# Designing a nanobody against a Rhodospirillales head decoration protein

## The target and its site

The target is a head decoration protein from Rhodospirillales, and the sequence used here may be one domain of it. The binder is a nanobody (VHH) of 113 residues.

Target sequence: MLDVQTYDPNELFTGSFPRHTQPMTIAAGQTLAALSVLGRETDTGALKLSDAGAADGSETPVAILLAATDTTGGAAQAPVYLAGCFNPELLVFGPGHDAATVKAAFLGTPMFLRAPL

Starting nanobody: QVQLQESGGGLVQPGGSLRLSCAASGTSSLILVMGWYRQAPGKERELVASITDDGTTSYAESVEGRFTISRDNVKNTLYLQMNSLKPEDTAMYYCRDEVRDSWGQGTQVTVSS

Structure prediction before any mutation:
């Protein structure tokens, strides 16, 4: 049984860089866990789980989803992080992504990944 | 585990005001998205307002302009300021940690002439 004292959710933010959240459109047909790493479809601007093998623009991670979101009934707005410094151990990665690939994709953006000390 | 405790409900006349509080305990972590919900007798529970950790808010149309959600991240406390209350606002009000799917016990708000 996992004890609350062996896991501290406070460790999501591992740096002091200011966070920015914004409601954004989540593409239809998604079943997303909290803290999913999202990419953006070039054609529509909608976000979905970032799959490194995609070819629609969403292969490049750009955002982190705050709360679990189900768009199987159609596209919907949900808040996402567009800026901040995050613990990669808590993120949910799509196919072909991990902390290293997402950190590389975030270079030059206000999104940072930093493991807890 | 997060434990949530609402307070501040009561009986108030139409046009009056109340301020609800929701204290979070059992975690030192910042709660990423919190919401106030309400449930009137015989109705489904509905979202009233939500707020993210950086202060982005959203409101149900029926309460926009009258209710204000806020939070104190130092105290880990969520607030709902309810002004210009109407009988239609009568409900049990609940706070929720949207990420952990944790609910408080609720506080009753009754608006009657």
């Amino acid at each position: 049984m996992l004890d609350v004292q062996t896991y501290d959710p406070n460790e999501l933010f591992t740096g002091s860089f200011p966070r920015h959240t914004q409601p954004m459109t989540i593409a239809a047909g998604q079943t997303l866990a909290a803290l999913s790493v999202l990419g953006r479809e070039t054609d529509t601007g909608a976000l979905k789980l970032s799959d490194a093998g995609a070819a629609d623009g969403s292969e490049t991670p750009v955002a982190i989803l705050l709360a679990a979101t189900d768009t199987t009934g159609g596209a919907a707005q949900a808040p996402v992080y567009l800026a901040g410094c995050f613990n990669p151990e808590l993120l949910v990665f799509g196919p072909g992504h991990d902390a290293a690939t997402v950190k590389a994709a975030f270079l030059g953006t206000p999104m940072f990944l930093r493991a807890p000390l | 585990q997060v434990q949530l405790q609402e307070s501040g409900g009561g009986l108030v006349q139409p046009g009056g005001s109340l301020r609800l509080s929701c204290a979070a305990s059992g975690t030192s972590s910042l709660i990423l998205v919190m919401g106030w919900y309400r449930q009137a007798p015989g109705k489904e529970r509905e979202l009233v307002a939500s707020i993210t950790d950086d202060g982005t808010t959203s409101y149900a149309e029926s309460v926009e302009g009258r209710f204000t959600i806020s939070r104190d991240n130092v105290k880990n406390t969520l607030y709902l300021q309810m002004n210009s209350l109407k009988p239609e606002d009568t409900a049990m009000y609940y706070c929720r940690d949207e990420v952990r799917d944790s609910w408080g016990q609720g506080t009753q708000v009754t608006v009657s002439s």

The site combines strands and loops of the target. Its strands contribute His20, Thr21, Pro23, Leu35, Pro79 and Tyr81, and its loops contribute Asp8, Asn10, Glu11, Leu12, Phe13, Arg19, Ala34, Leu66 and Ala67. Residues are numbered sequentially along each chain, with no antibody numbering scheme.

Nothing here comes from experiment: every structure and every effect on binding is a computational prediction. Each mutant is made from the best design so far and compared with it. The first comparisons are with the starting nanobody, which the model cannot place on the target with confidence.

## The three CDR loops

The first mutant combines S29T and L32G in CDR1 with D54E in CDR2, and it comes out behind in the prediction. The mutations add a methyl group at position 29, remove the side chain at 32 and lengthen the acid at 54. Neither the mutant nor its parent has a reliable pose, so contacts cannot explain the result or single out one mutation. The starting design stays.

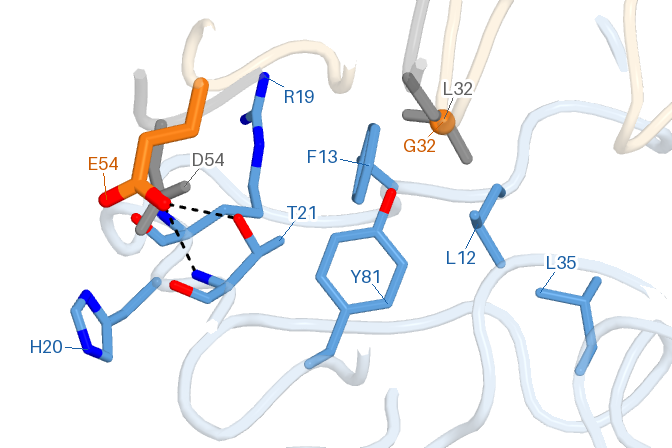
D54E and L32G near target Leu12, Phe13, Arg19 and Thr21, with old side chains in gray, new ones in orange and target residues in blue. Here and below, any dashes link polar atoms that lie close in one sampled model; the text follows the consensus of the predictions, so the two can differ.

With L32Y alone, the nanobody is less likely to bind, by the model. This CDR1 mutation replaces an aliphatic side chain with a larger aromatic ring bearing a hydroxyl. The binding position remains uncertain, so there is no telling what the ring touches, and Leu32 stays.

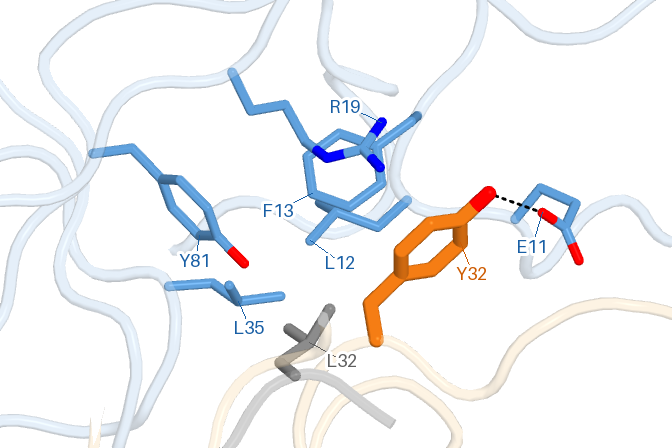
L32Y with target Glu11, Leu12, Phe13 and Tyr81.

R100H, in CDR3, makes the modelled interaction weaker. A long, positively charged side chain gives way to a shorter and mostly neutral ring. Again there is no dependable pose from which to read a reason, and the mutation is dropped.

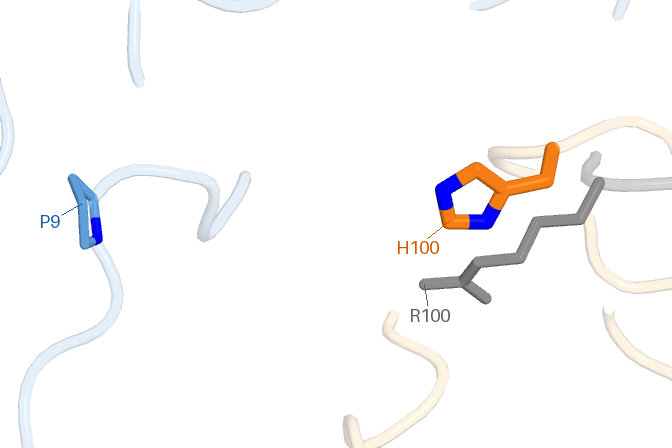
R100H beside target Pro9.

R100Y also falls behind the starting design in the prediction. Tyrosine offers more surface for packing than histidine, but the model still finds no settled placement. Both replacements remove arginine's charge, although nothing shows that the charge is what matters. Arg100 is retained.

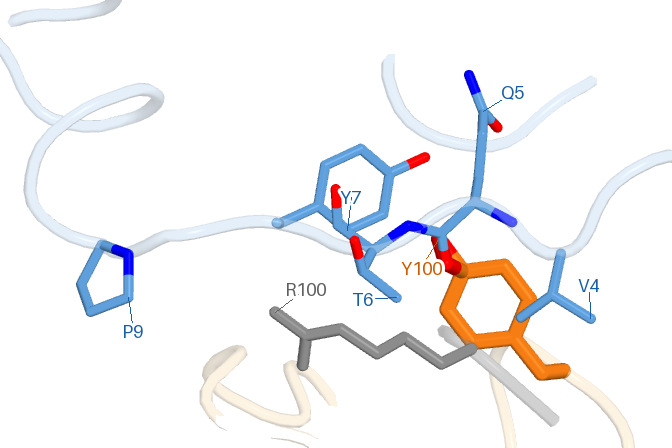
R100Y with target Val4, Gln5, Thr6, Tyr7 and Pro9.

The next mutant carries L30I and V33Y in CDR1 and T56V in CDR2, and it is more likely to bind, by the model. The nanobody now takes up a defined pose. Its Tyr33 lies against target Leu66, Ala67 and Pro79, a nonpolar patch well suited to a broad aromatic ring. Val56 only grazes target Thr21 and Pro23, and Ile30 makes no lasting contact.

The contacts point to Tyr33 as the likeliest contributor, but this mutant cannot separate the three mutations. All three are carried forward in the new best design so far.

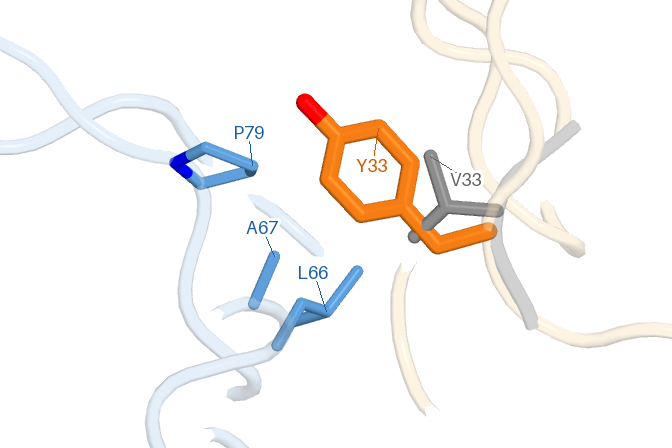
V33Y with target Leu66, Ala67 and Pro79.

## CDR1 and CDR2 at the target's N-terminal loop and Arg19

L32Y is tried again on this new background, and the modelled interaction gets stronger. The binder's Leu32 already packs against target Leu12 and Phe13. Tyr32 keeps that packing and adds a hydrogen bond to the backbone of Leu12, so one side chain serves both the nonpolar and the polar parts of this loop.

The same mutation was unfavorable in the starting design. A plausible reading is that tyrosine helps only once the rest of the nanobody holds it in place against the loop. Tyr32 joins the best design so far.

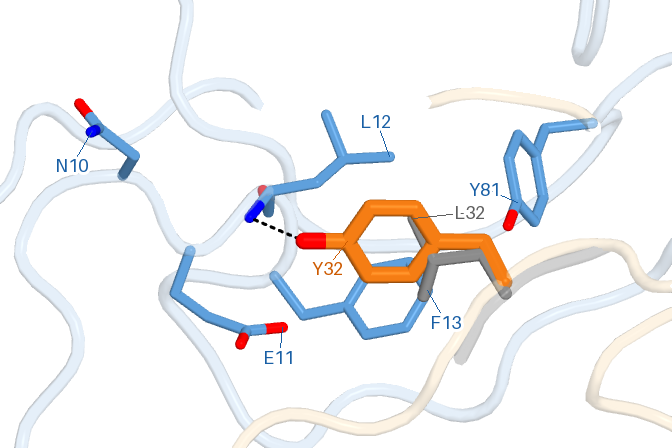
L32Y with target Asn10, Glu11, Leu12, Phe13 and Tyr81.

D53A, in CDR2, comes out far behind in the prediction. The binder's Asp53 forms a salt bridge with target Arg19, hydrogen bonds to Tyr81 and packs against Phe13. Alanine has neither the charge nor the oxygen atoms for those polar interactions, and the mutant can no longer be placed with confidence. The carboxylate appears to be an anchor for the whole interface, and Asp53 stays.

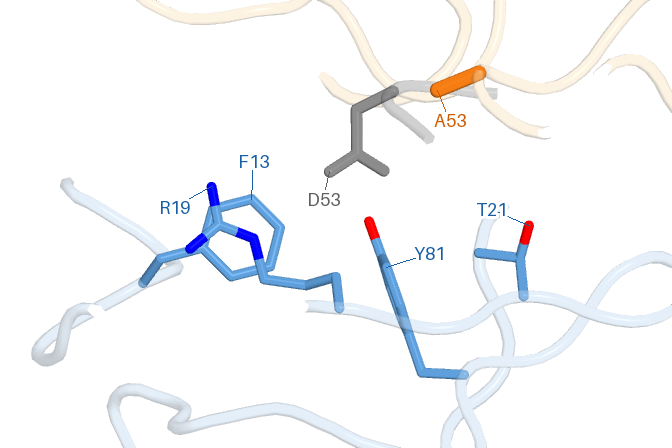
D53A with target Phe13, Arg19, Thr21 and Tyr81.

With S29A in CDR1, the nanobody becomes much more likely to bind, by the model. The binder's Ser29 hydrogen bonds to target Asp8 and Glu11, whereas Ala29 has no consistent contact with the target, so the contacts at this position do not explain the gain.

In the resulting design, the neighboring Ser28 hydrogen bonds to those same acids. Alanine may favor a loop shape that presents Ser28 well, though this is only an inference. S29A is carried forward, and it shows that a hydrogen bond in a model is not always worth preserving.

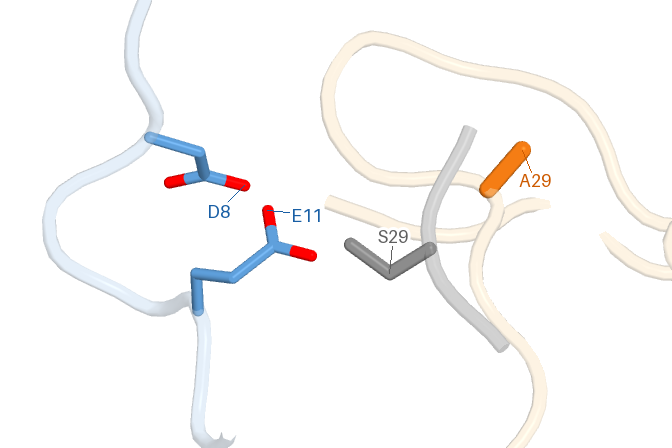
S29A with target Asp8 and Glu11.

Y32N makes the modelled interaction much weaker. The binder's Tyr32 packs against target Leu12 and Phe13 and bonds to the Leu12 backbone, while Asn32 merely brushes Phe13. Asparagine can form hydrogen bonds, but it is probably too short to reach the same partner and too polar to replace the ring's packing. Tyr32 is kept.

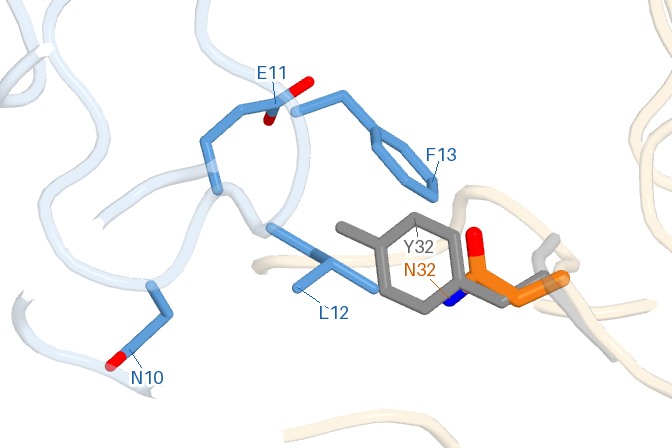
Y32N with target Asn10, Glu11, Leu12 and Phe13.

## CDR2 and the strand around Thr21

The CDR2 mutant D54Y is far less likely to bind, by the model. The binder's Asp54 sits against target Arg19, His20 and Thr21, hydrogen bonding to both the backbone and the side chain of Thr21. With tyrosine there, the pose becomes uncertain. A bulky ring probably cannot fit where the short acid meets the strand, and it would not offer the same bonding geometry. Asp54 remains.

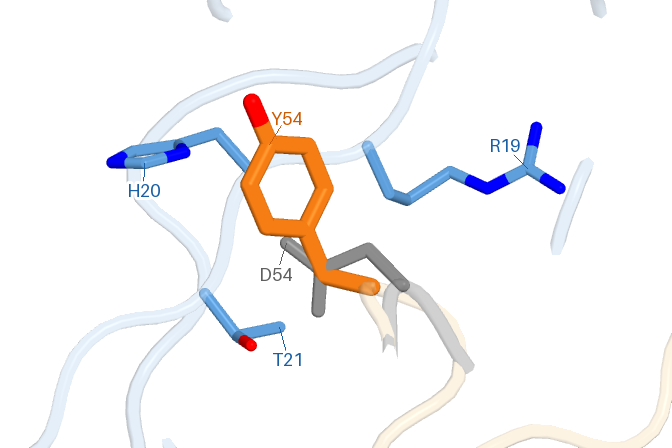
D54Y, with the mutant laid onto the earlier design's pose, beside target Arg19, His20 and Thr21.

Combining T27G and I30F in CDR1 with T52N in CDR2 puts the design far behind in the prediction, and leaves it without a reliable pose. In the parent, Thr27 only brushes target Asp8, and Ile30 only brushes Glu11. Thr52 is more involved, hydrogen bonding to target Thr21 and packing against Thr21 and Leu66.

Threonine's hydroxyl and methyl suit that mixed surface, which makes T52N a reasonable suspect. However, a flexible glycine or a bulky phenylalanine could also disturb CDR1, and the effects cannot be separated. None of the three is kept.

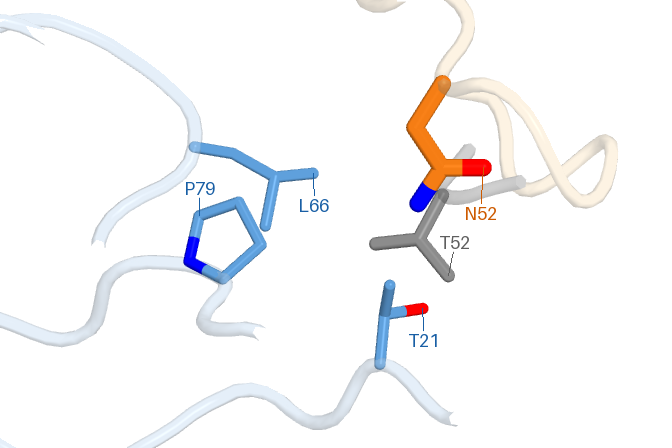
T52N with target Thr21, Leu66 and Pro79.

## The edges of the interface

S58T leaves the modelled interaction about the same. Neither serine nor threonine at this CDR2 position is in steady contact with the target, so the extra methyl group seems to have nothing to pack against. The best design so far keeps Ser58.

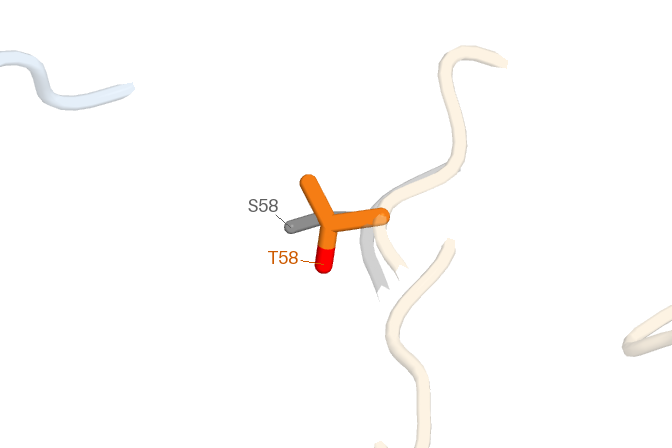
S58T, with no target residue close enough to be drawn.

I31L, in CDR1, comes out roughly level in the prediction. The two side chains are equally large and similarly nonpolar, and neither has a lasting contact with the target. The hydrogen bond from binder Ser28 to target Asp8 is lost in this mutant, with little apparent cost. Ile31 stays.

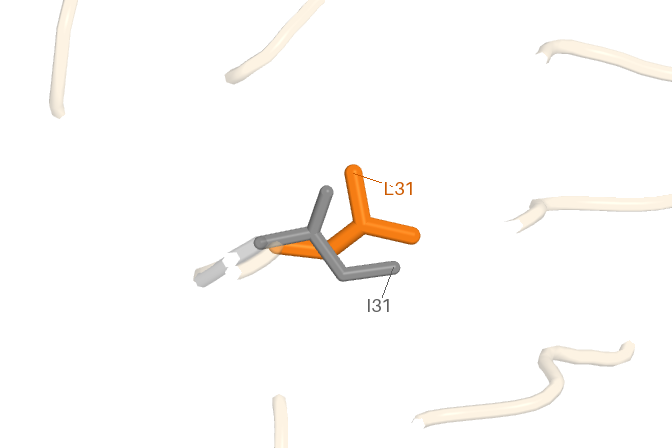
I31L, which has no target residue near enough to show.

## The surface from Phe13 to Leu66

A mutant with T27R, D53V and E98I, one mutation in each CDR, is much less likely to bind, by the model. The binder's Thr27 and Glu98 make only glancing contact, with target Asp8 and Ala67 respectively. Asp53 packs against target Phe13, Arg19 and Tyr81, with its salt bridge to Arg19 and hydrogen bond to Tyr81.

Valine can supply neither polar interaction, and the mutant has no settled pose. This agrees with the result for D53A, although the other two mutations may contribute. All three are discarded.

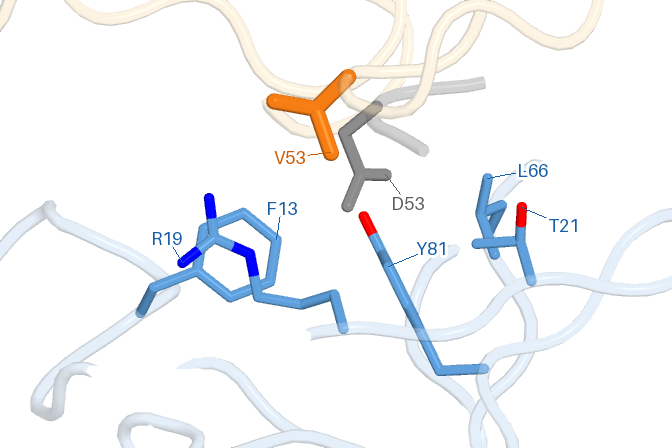
D53V with target Phe13, Arg19, Thr21, Leu66 and Tyr81.

Under Y33S, the modelled interaction weakens sharply. The binder's Tyr33 covers target Leu66, Ala67 and Pro79, while Ser33 just reaches Leu66. Serine retains a hydroxyl but lacks the ring, which suggests that this patch rewards broad nonpolar contact. This single mutation supports the role suspected for Tyr33 when it arrived with L30I and T56V, and the tyrosine is kept.

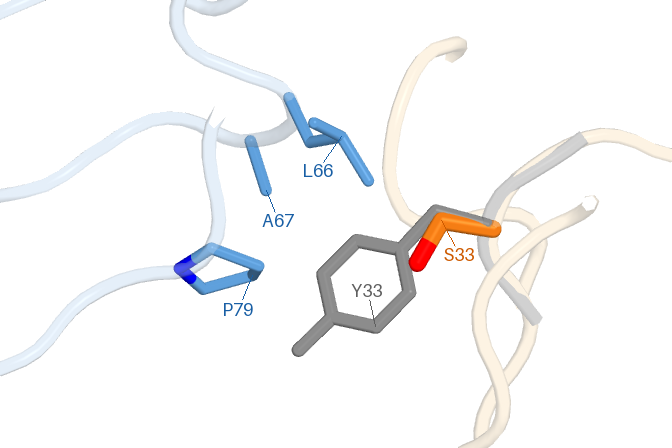
Y33S with target Leu66, Ala67 and Pro79.

Y32N, D53S and D54E together fall far behind in the prediction. They alter the binder's contacts with target Leu12 and Phe13, with Arg19 and Tyr81, and with Thr21, and the model no longer places the nanobody reliably. Y32N is already costly alone, and serine lacks the charge for the salt bridge at position 53. The result therefore says little about glutamate at 54 by itself. The mutant is set aside.

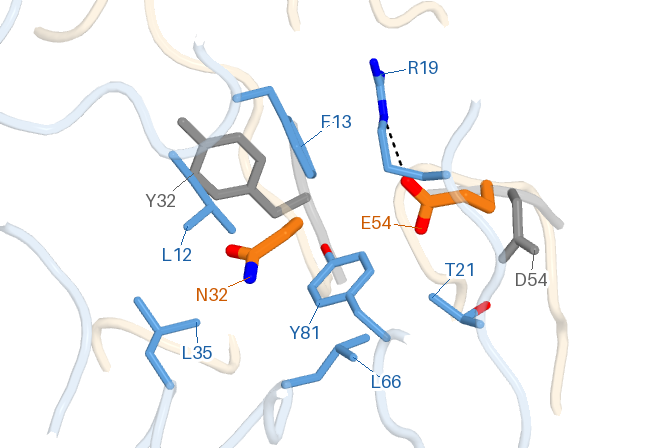
D54E and Y32N with target Leu12, Phe13, Arg19, Thr21, Leu66 and Tyr81.

D54S makes the nanobody far less likely to bind, by the model. Like aspartate, Ser54 packs against target Thr21 and hydrogen bonds to its backbone and side chain. What disappears is the packing against Arg19 and His20, along with a negative charge close to Arg19.

The bonds to Thr21 are apparently not enough. Since both the smaller serine and the larger tyrosine fare badly, the position seems to need aspartate's size, its charge or both. Asp54 stays.

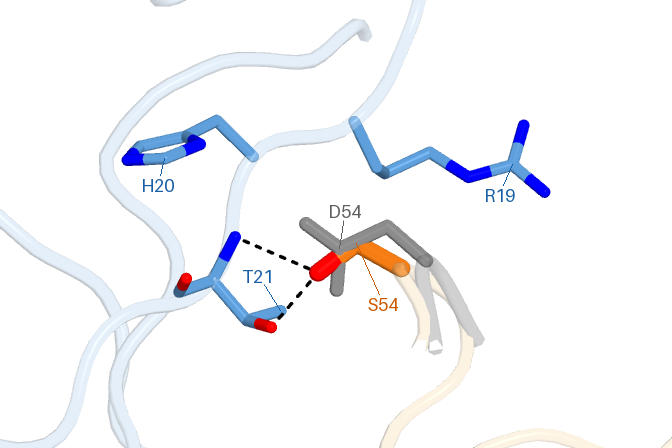
D54S with target Arg19, His20 and Thr21.

## The complete interface

The best design overall is the one reached with S29A. It differs from the start by S29A, L30I, L32Y, V33Y and T56V. It comes out far ahead of the starting nanobody in the prediction, and its interface is modelled with confidence.

Final nanobody: QVQLQESGGGLVQPGGSLRLSCAASGTSAIIYYMGWYRQAPGKERELVASITDDGVTSYAESVEGRFTISRDNVKNTLYLQMNSLKPEDTAMYYCRDEVRDSWGQGTQVTVSS

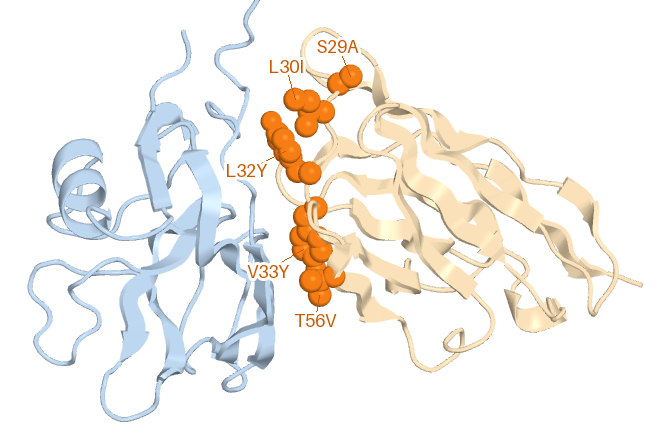
The whole final complex, with the target in pale blue, the binder in pale orange and the side chains that differ from the start as orange spheres.

## What the target wants from a binder

The predictions favor two aromatic side chains in CDR1. The binder's Tyr33 covers the nonpolar patch of target Leu66, Ala67 and Pro79. Tyr32 packs against target Leu12 and Phe13 and bonds to the Leu12 backbone, though its benefit appears only in a design that already has a defined pose.

In CDR2, they favor two short acids: Asp53 facing target Arg19 and Tyr81, and Asp54 lying along target Arg19, His20 and Thr21. The binder's Thr52 contacts target Thr21 and Leu66, Ser28 bonds to Asp8 and Glu11, and Val99 packs against Leu35, but none of these three is tested alone. Alanine is strongly preferred to serine at position 29, despite having no steady contact, while conservative swaps at 31 and 58 make little predicted difference.

The changes to avoid, by the model, are small polar residues at 32 or 33, loss of the carboxylate at 53, and either a bulky ring or a small neutral side chain at 54.